# Side-chain swaps in a nanobody directed at a Clostridium DUF1659 domain-containing protein

Target sequence: MAVEAISLGRTLILGTQVGYDQKGKAIIKKQRFNKIKDNATDENLMSVGEAIGTLLAGELSEVQKEERHALIQG

Starting nanobody, numbered sequentially along the chain: QVQLVETGGGLVQPGGSLRLSCAASGFISPNAVTGWARQVPGKGLEWVSYIGFGDITLYQDSVKGRFTISRDNAKSTVYLQMNSLKPEDTAVYYCATNDFTRGRPSGSPSWGQGTQVTVSS

All structures and outcomes described here were predicted by computation, not measured.

## G35L and F53L

According to the prediction, G35L with F53L made the binder worse at holding the target. In the starting design, Gly35 of CDR1 had grazed target Leu55, and Phe53 of CDR2 had rested against target Asn44. The mutant could not be placed reliably, so its contacts offered no explanation.

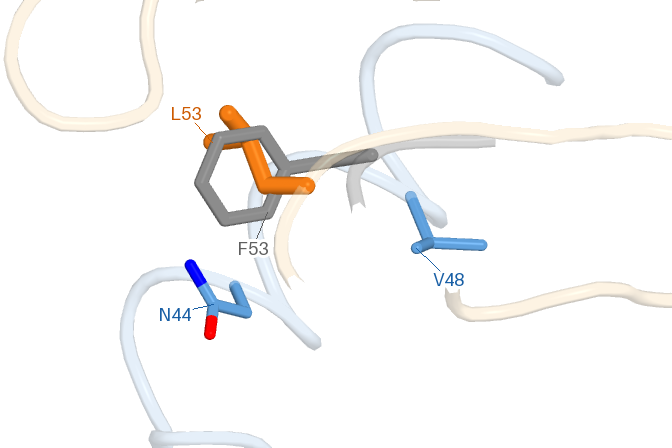
F53L near target Asn44 and Val48, with the old side chain gray, the new one orange and target residues blue. Each close-up shows one of several predicted models, with close polar atoms joined by dashes; the text goes by what most predictions agree on, which may be fewer bonds.

## F100Y

Once F100Y was introduced, the binder was predicted to bind far more tightly, and the mutant became the running best. Phe100 of CDR3 had lain against target Ala51. Tyrosine kept that contact, extended to target Glu50 and Thr54, and hydrogen-bonded to Glu50, presumably through its added hydroxyl. Binder Arg102 also gained a salt bridge to Glu50. Together these apparently outweighed losses such as the hydrogen bond from binder Asn98 to the target Ala51 backbone.

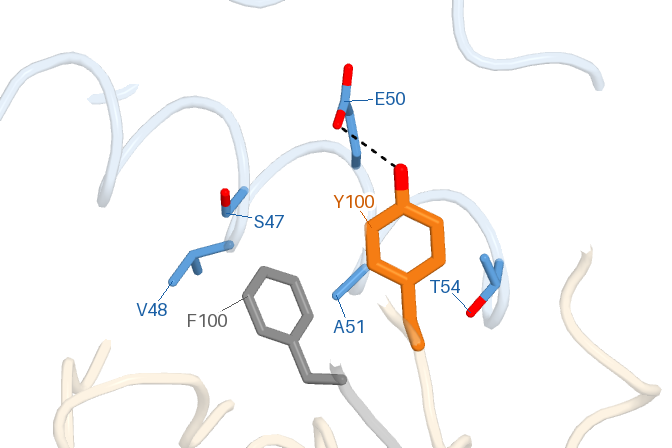
F100Y with target Ser47, Val48, Glu50, Ala51 and Thr54.

## D55Y and Y100W

Modelling suggested that D55Y with Y100W may render the binder far less potent than the running best. Binder position 55, in CDR2, only brushed target Lys37 before and after. Trp100 lay against target Ser47 and Ala51 but lacked the tyrosine's hydrogen bond to Glu50, and binder Gly54 lost its backbone hydrogen bond to Lys37. These polar losses may have been responsible.

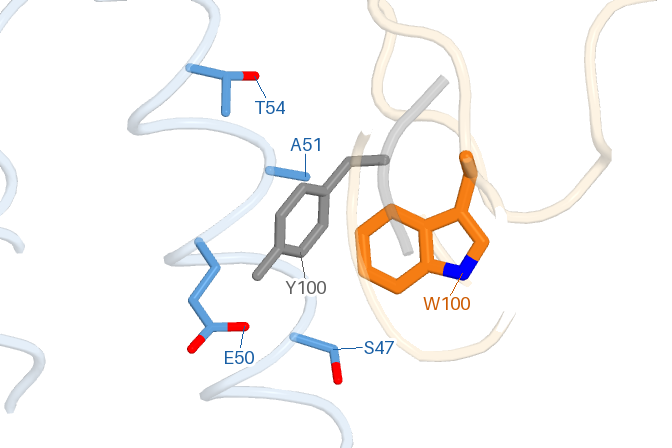
Y100W with target Ser47, Glu50, Ala51 and Thr54.

## F53S and R102V

The mutant carrying F53S and R102V was computed to bind less strongly than the running best. Ser53 replaced ring packing with a hydrogen bond to target Asn44. Val102, uncharged and short, made no lasting contact, so the arginine's salt bridge to target Glu50 vanished, as did the hydrogen bond from binder Tyr100. The weakened hold on Glu50 was a plausible cause.

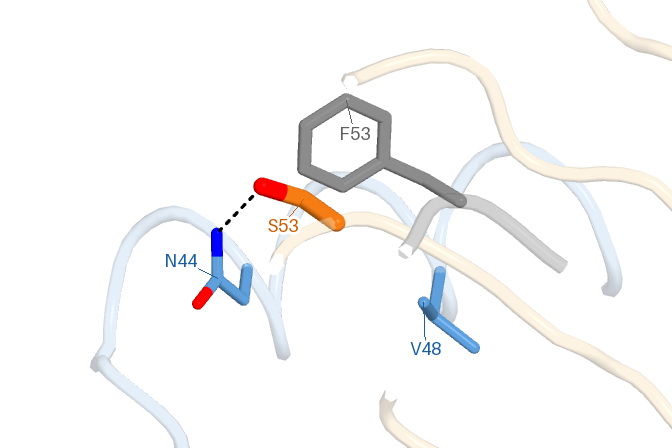
F53S with target Asn44 and Val48.

## G52F and L58S

The prediction had G52F with L58S holding the target far less well, with no dependable binding arrangement. In CDR2, Gly52 had sat just within reach of target Val48, while Leu58 had covered target Leu12 and Phe33. A ring might have crowded the first site, and serine might have left the second, hydrophobic one unfilled.

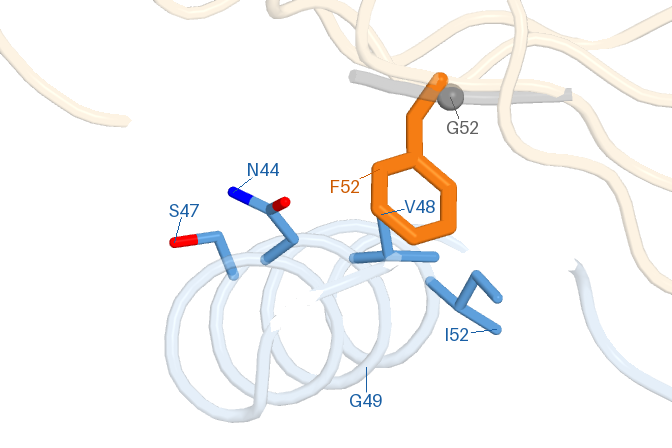
G52F, laid onto the earlier design's pose, with target Asn44, Ser47, Val48, Gly49 and Ile52.

## N31D and F53A

With N31D and F53A introduced, the binder became tighter in the prediction, and both swaps entered the running best. Asp31 of CDR1 only grazed target Ser47, where asparagine had made no lasting contact. Ala53 still met target Asn44, while binder Val33 and Ile56 gained contacts with target Val48 and Leu45, respectively. The smaller side chain may have let these hydrophobic surfaces settle together, although neither swap was tested alone. Binder Tyr100 lost its hold on target Glu50.

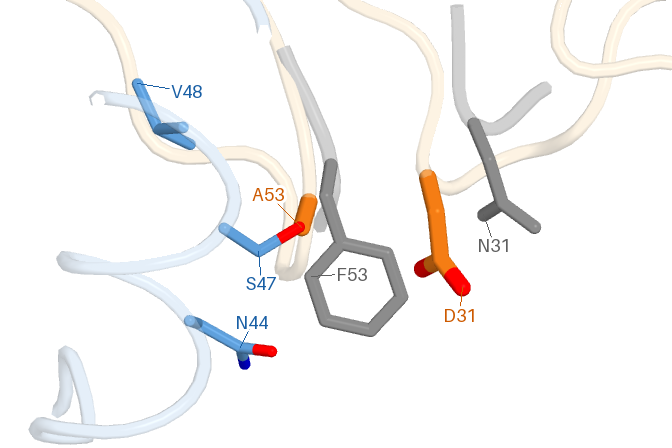
F53A and N31D with target Asn44, Ser47 and Val48.

## A53G

A53G was predicted to leave the binder far less potent than the running best. Without the methyl group, the residue only skimmed target Ala40 and Asn44, and the binder shifted. Binder Gly54 lost its hydrogen bond to target Lys37, and binder Tyr50 left target Phe33. Alanine probably helped seat CDR2, by filling space or by restraining the backbone.

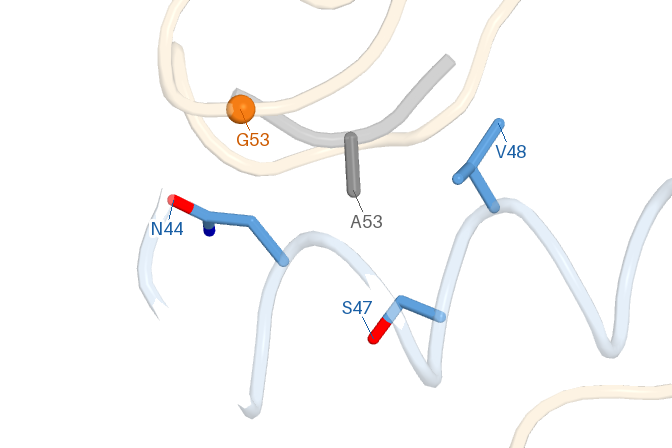
A53G with target Asn44, Ser47 and Val48.

## Y50F and G54M

The Y50F and G54M mutant bound far less strongly than the running best in the model. Phe50 of CDR2 retained the tyrosine's contacts with target Phe33, Ile52 and Leu55, and Met54 kept the backbone hydrogen bond to target Lys37. However, binder Ala53 parted from target Asn44, and binder Ile56 from target Leu45. Replacing the flexible glycine may have distorted the loop, though the missing hydroxyl could also have mattered.

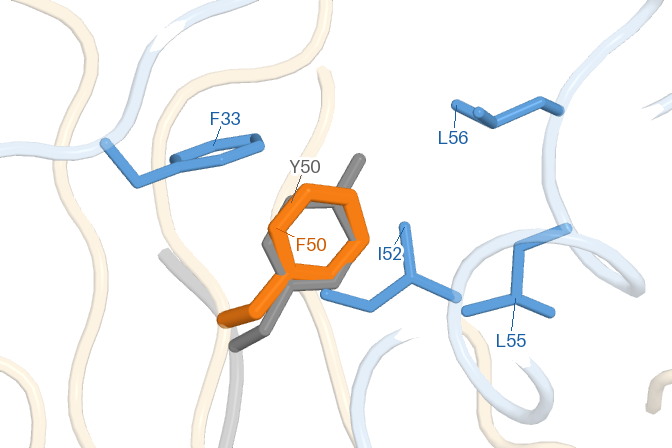
Y50F with target Phe33, Ile52, Leu55 and Leu56.

## A53T and G54Y

According to the prediction, A53T with G54Y made the binder much worse at holding the target. Thr53 touched target Asn44 only lightly, and Tyr54 took over that packing while preserving the backbone bond to target Lys37. Binder Ile56 again lost target Leu45, suggesting that added bulk in this turn disturbed the neighboring hydrophobic fit.

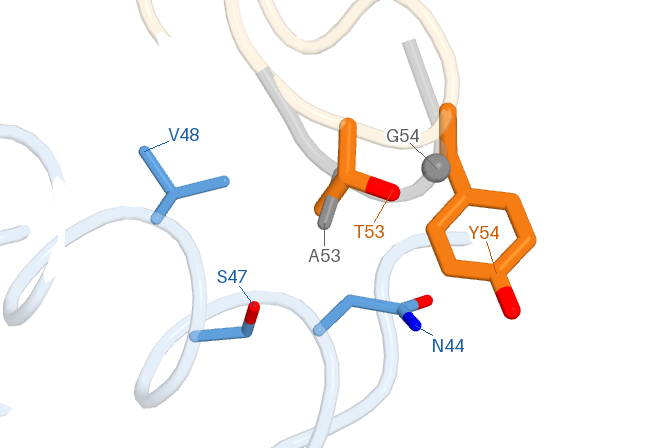
G54Y and A53T with target Asn44, Ser47 and Val48.

## D31Y and G35R

Once D31Y and G35R were introduced, predicted binding became far weaker. Tyr31, like the aspartate, hardly reached target Ser47. Arg35 went beyond glycine's glancing contact, lying against target Leu55 and hydrogen-bonding to its backbone. Meanwhile, framework Trp47 of the binder lost Leu55, and binder Leu58 lost target Leu12. The long, charged side chain may have displaced better hydrophobic contacts.

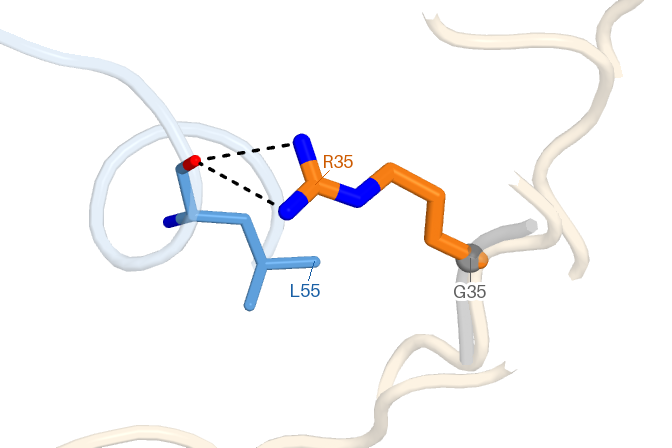
G35R with target Leu55.

## L58Y

L58Y may render the binder far less potent than the running best, the calculation indicated, and the mutant had no trustworthy placement. Leucine had nestled against target Leu12 and Phe33. Because this swap stood alone, it suggested that the patch could not readily accommodate a larger, rigid ring with a polar tip.

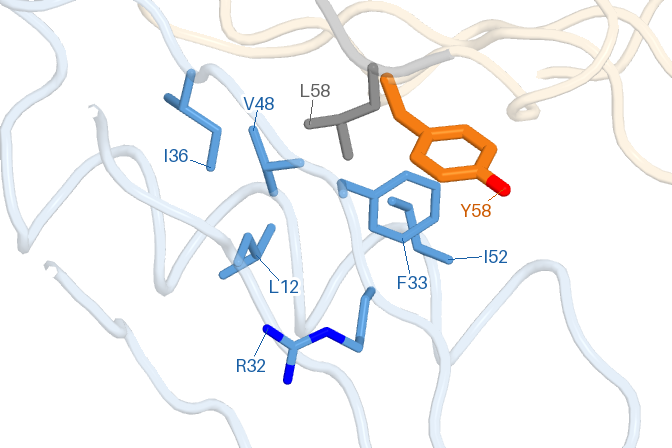
L58Y, laid onto the earlier design's pose, with target Leu12, Arg32, Phe33, Ile36, Val48 and Ile52.

## A53Y and L58A

The mutant combining A53Y and L58A was expected to bind far less strongly than the running best, and its position on the target was uncertain. Alanine was probably too short to replace leucine against target Leu12 and Phe33, while the effect of restoring a ring beside target Asn44 could not be separated.

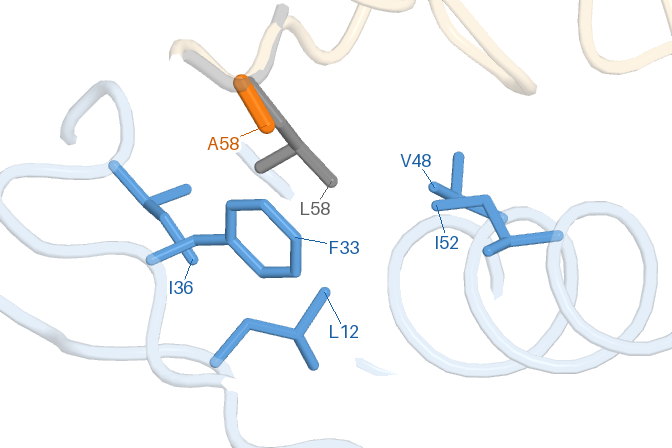
L58A, laid onto the earlier design's pose, with target Leu12, Phe33, Ile36, Val48 and Ile52.

## Y50G

In the prediction, Y50G made the binder far worse at holding the target, and no convincing complex emerged. The tyrosine had spanned target Phe33, Ile52 and Leu55. Removing it presumably left a cavity in the hydrophobic interface and may also have loosened the binder's own strand.

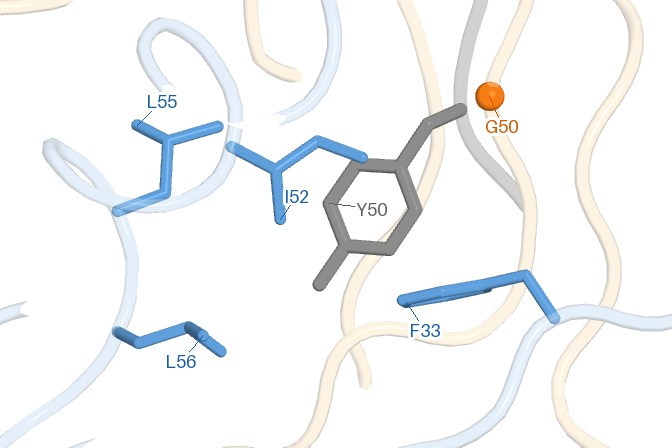
Y50G with target Phe33, Ile52, Leu55 and Leu56.

## A53L and L58R

With A53L and L58R in place, the binder was modelled as far weaker and could not be positioned with confidence. Leucine added bulk where alanine had met target Asn44, and arginine brought a charge to the site facing target Leu12 and Phe33. Burying that charge would probably be costly, although either swap could have contributed.

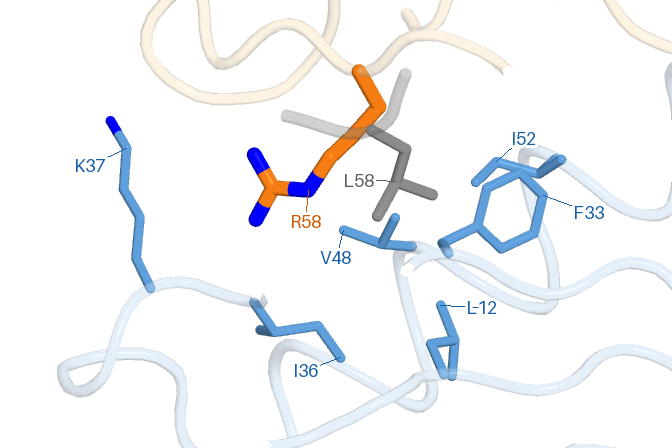
L58R with target Leu12, Phe33, Ile36, Lys37, Val48 and Ile52.

## T97R and N98Q

T97R with N98Q was computed to render the binder far less potent than the running best. In CDR3, Thr97 had skimmed target Leu55, and Asn98 had hydrogen-bonded to target Thr54. Both replacements were longer and might have crowded the target helix, but without a reliable structure the cause remained open.

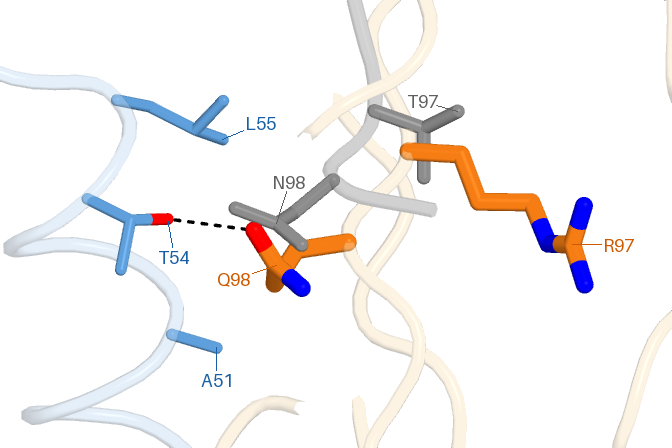
N98Q and T97R with target Ala51, Thr54 and Leu55.

## N98L

The N98L mutant was predicted to bind far less strongly than the running best. Leucine traded the hydrogen bond to target Thr54 for nonpolar contact with Ala51 and Thr54, and binder Val33 lost target Ile52. In this setting, leucine's fit evidently did not repay what was given up.

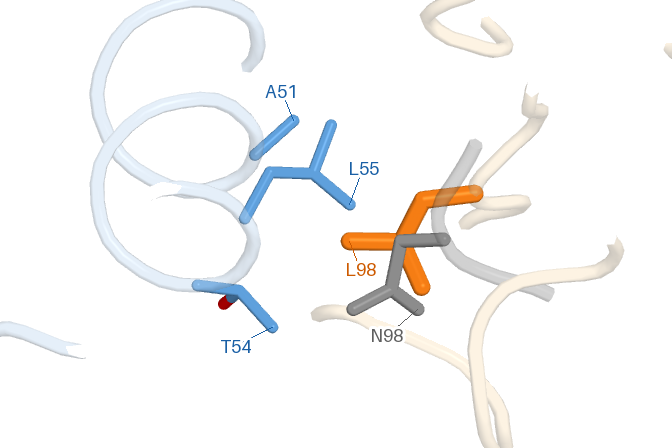
N98L with target Ala51, Thr54 and Leu55.

## G54P and Y100W

According to the prediction, G54P with Y100W worsened the binder's hold on the target. Trp100 pressed against target Ala51, which the tyrosine by then only brushed. Pro54 met target Asn44 in place of binder Ala53, but the backbone hydrogen bond to target Lys37 disappeared, possibly because proline constrains the turn and has no amide hydrogen.

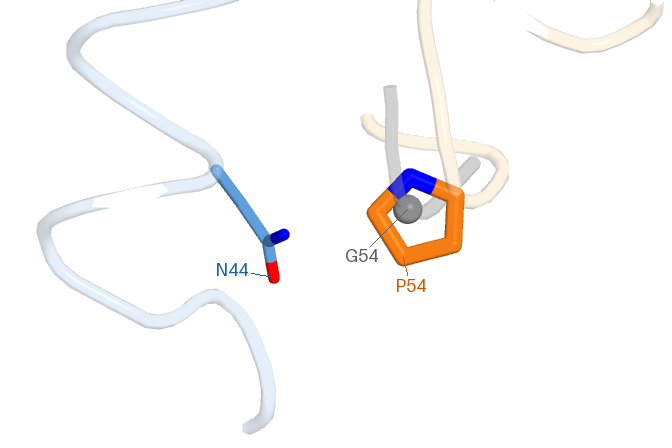
G54P with target Asn44.

## N98V and Y100V

Once N98V and Y100V were introduced, the binder became tighter in the model, and this mutant took over as the running best. Val98 gave up the hydrogen bond to target Thr54 and lay against Ala51 and Leu55, while Val100 only grazed target Ser47 and Ala51. Binder Gly103 gained a backbone hydrogen bond to Ser47, and binder Pro105 gained contacts with target Glu50 and Thr54.

The compact side chains may have let CDR3 settle along the helix. Since leucine at binder position 98 had fared poorly, hydrophobicity alone seemed insufficient; valine's shape, the accompanying swap, or both could have made the difference.

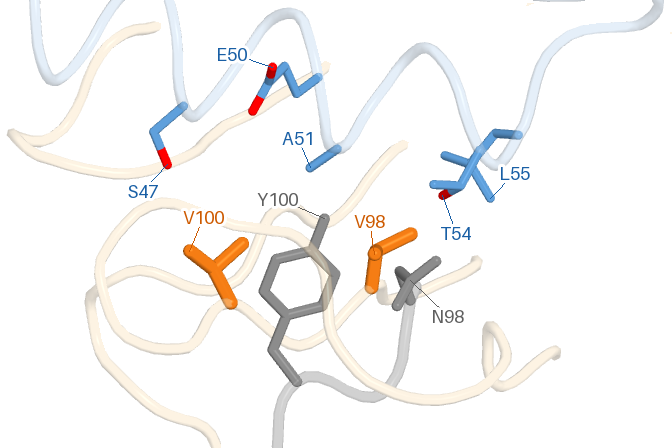
N98V and Y100V with target Ser47, Glu50, Ala51, Thr54 and Leu55.

## G103T and P109Q

G103T with P109Q was expected to leave the binder far less potent than the running best. Gln109 kept proline's contact with target Leu55 and added a hydrogen bond to the target Thr54 backbone. However, Thr103 lost glycine's bond to target Ser47, and binder Pro105 came away from target Glu50, Ala51 and Thr54. The glycine, the proline or both probably maintained the shape of CDR3.

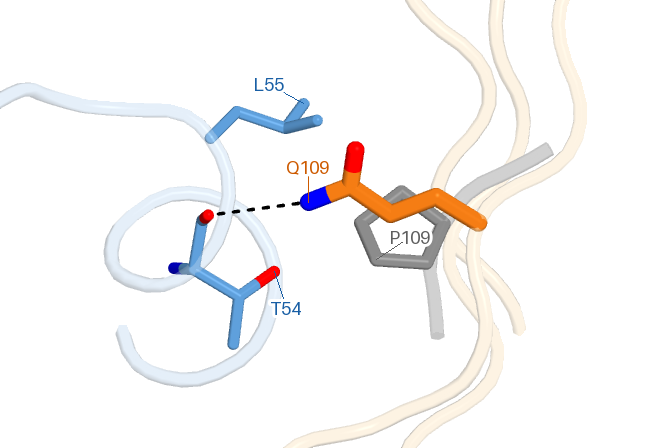
P109Q with target Thr54 and Leu55.

## The resulting design and the target's preferences

The best design overall carried N31D, F53A, N98V and F100V, the last reached by way of tyrosine. It was predicted to bind far better than the starting nanobody, with a confidently modelled interface.

Final sequence: QVQLVETGGGLVQPGGSLRLSCAASGFISPDAVTGWARQVPGKGLEWVSYIGAGDITLYQDSVKGRFTISRDNAKSTVYLQMNSLKPEDTAVYYCATVDVTRGRPSGSPSWGQGTQVTVSS

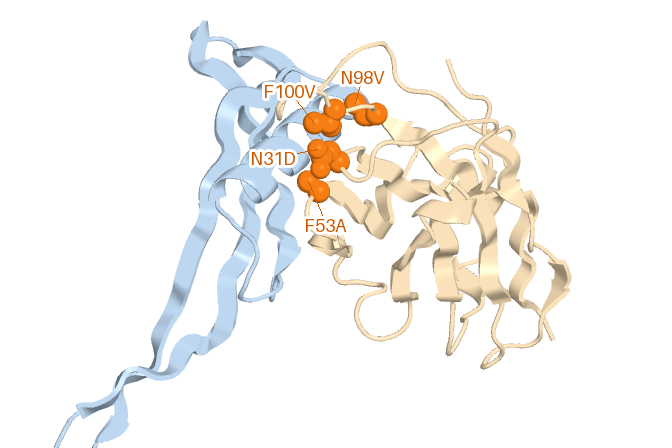
The final complex, with the target pale blue, the binder pale orange and side chains that differ from the start as orange spheres.

The predictions favored close hydrophobic coverage of the target's helix and neighboring strands. Single swaps supported a large aromatic at binder position 50, against target Phe33 and Ile52, and leucine at 58, against target Leu12 and Phe33. Binder Val33 and Ile56 covered the area around target Val48, while binder Trp47, Val98 and Pro109 met target Leu55.

Around this core, the predictions favored compact residues: alanine at binder position 53 beside target Asn44, and valines together at 98 and 100 near target Ala51. They also favored retaining binder Gly54 and Gly103, whose backbones bonded to target Lys37 and Ser47, and keeping binder Pro105 against the helix. Binder Arg104 supplied a salt bridge to target Glu50, and binder Lys64 bonded to the target Asn34 backbone, though neither was varied.

The changes to avoid, on these predictions, were stripping the side chain from binder position 50 or 53, replacing Leu58, and placing leucine alone at 98. Bulk at binder positions 35, 52 and 54 was also disfavored, though only in paired swaps. A new hydrogen bond did not rescue predicted binding when established packing was lost.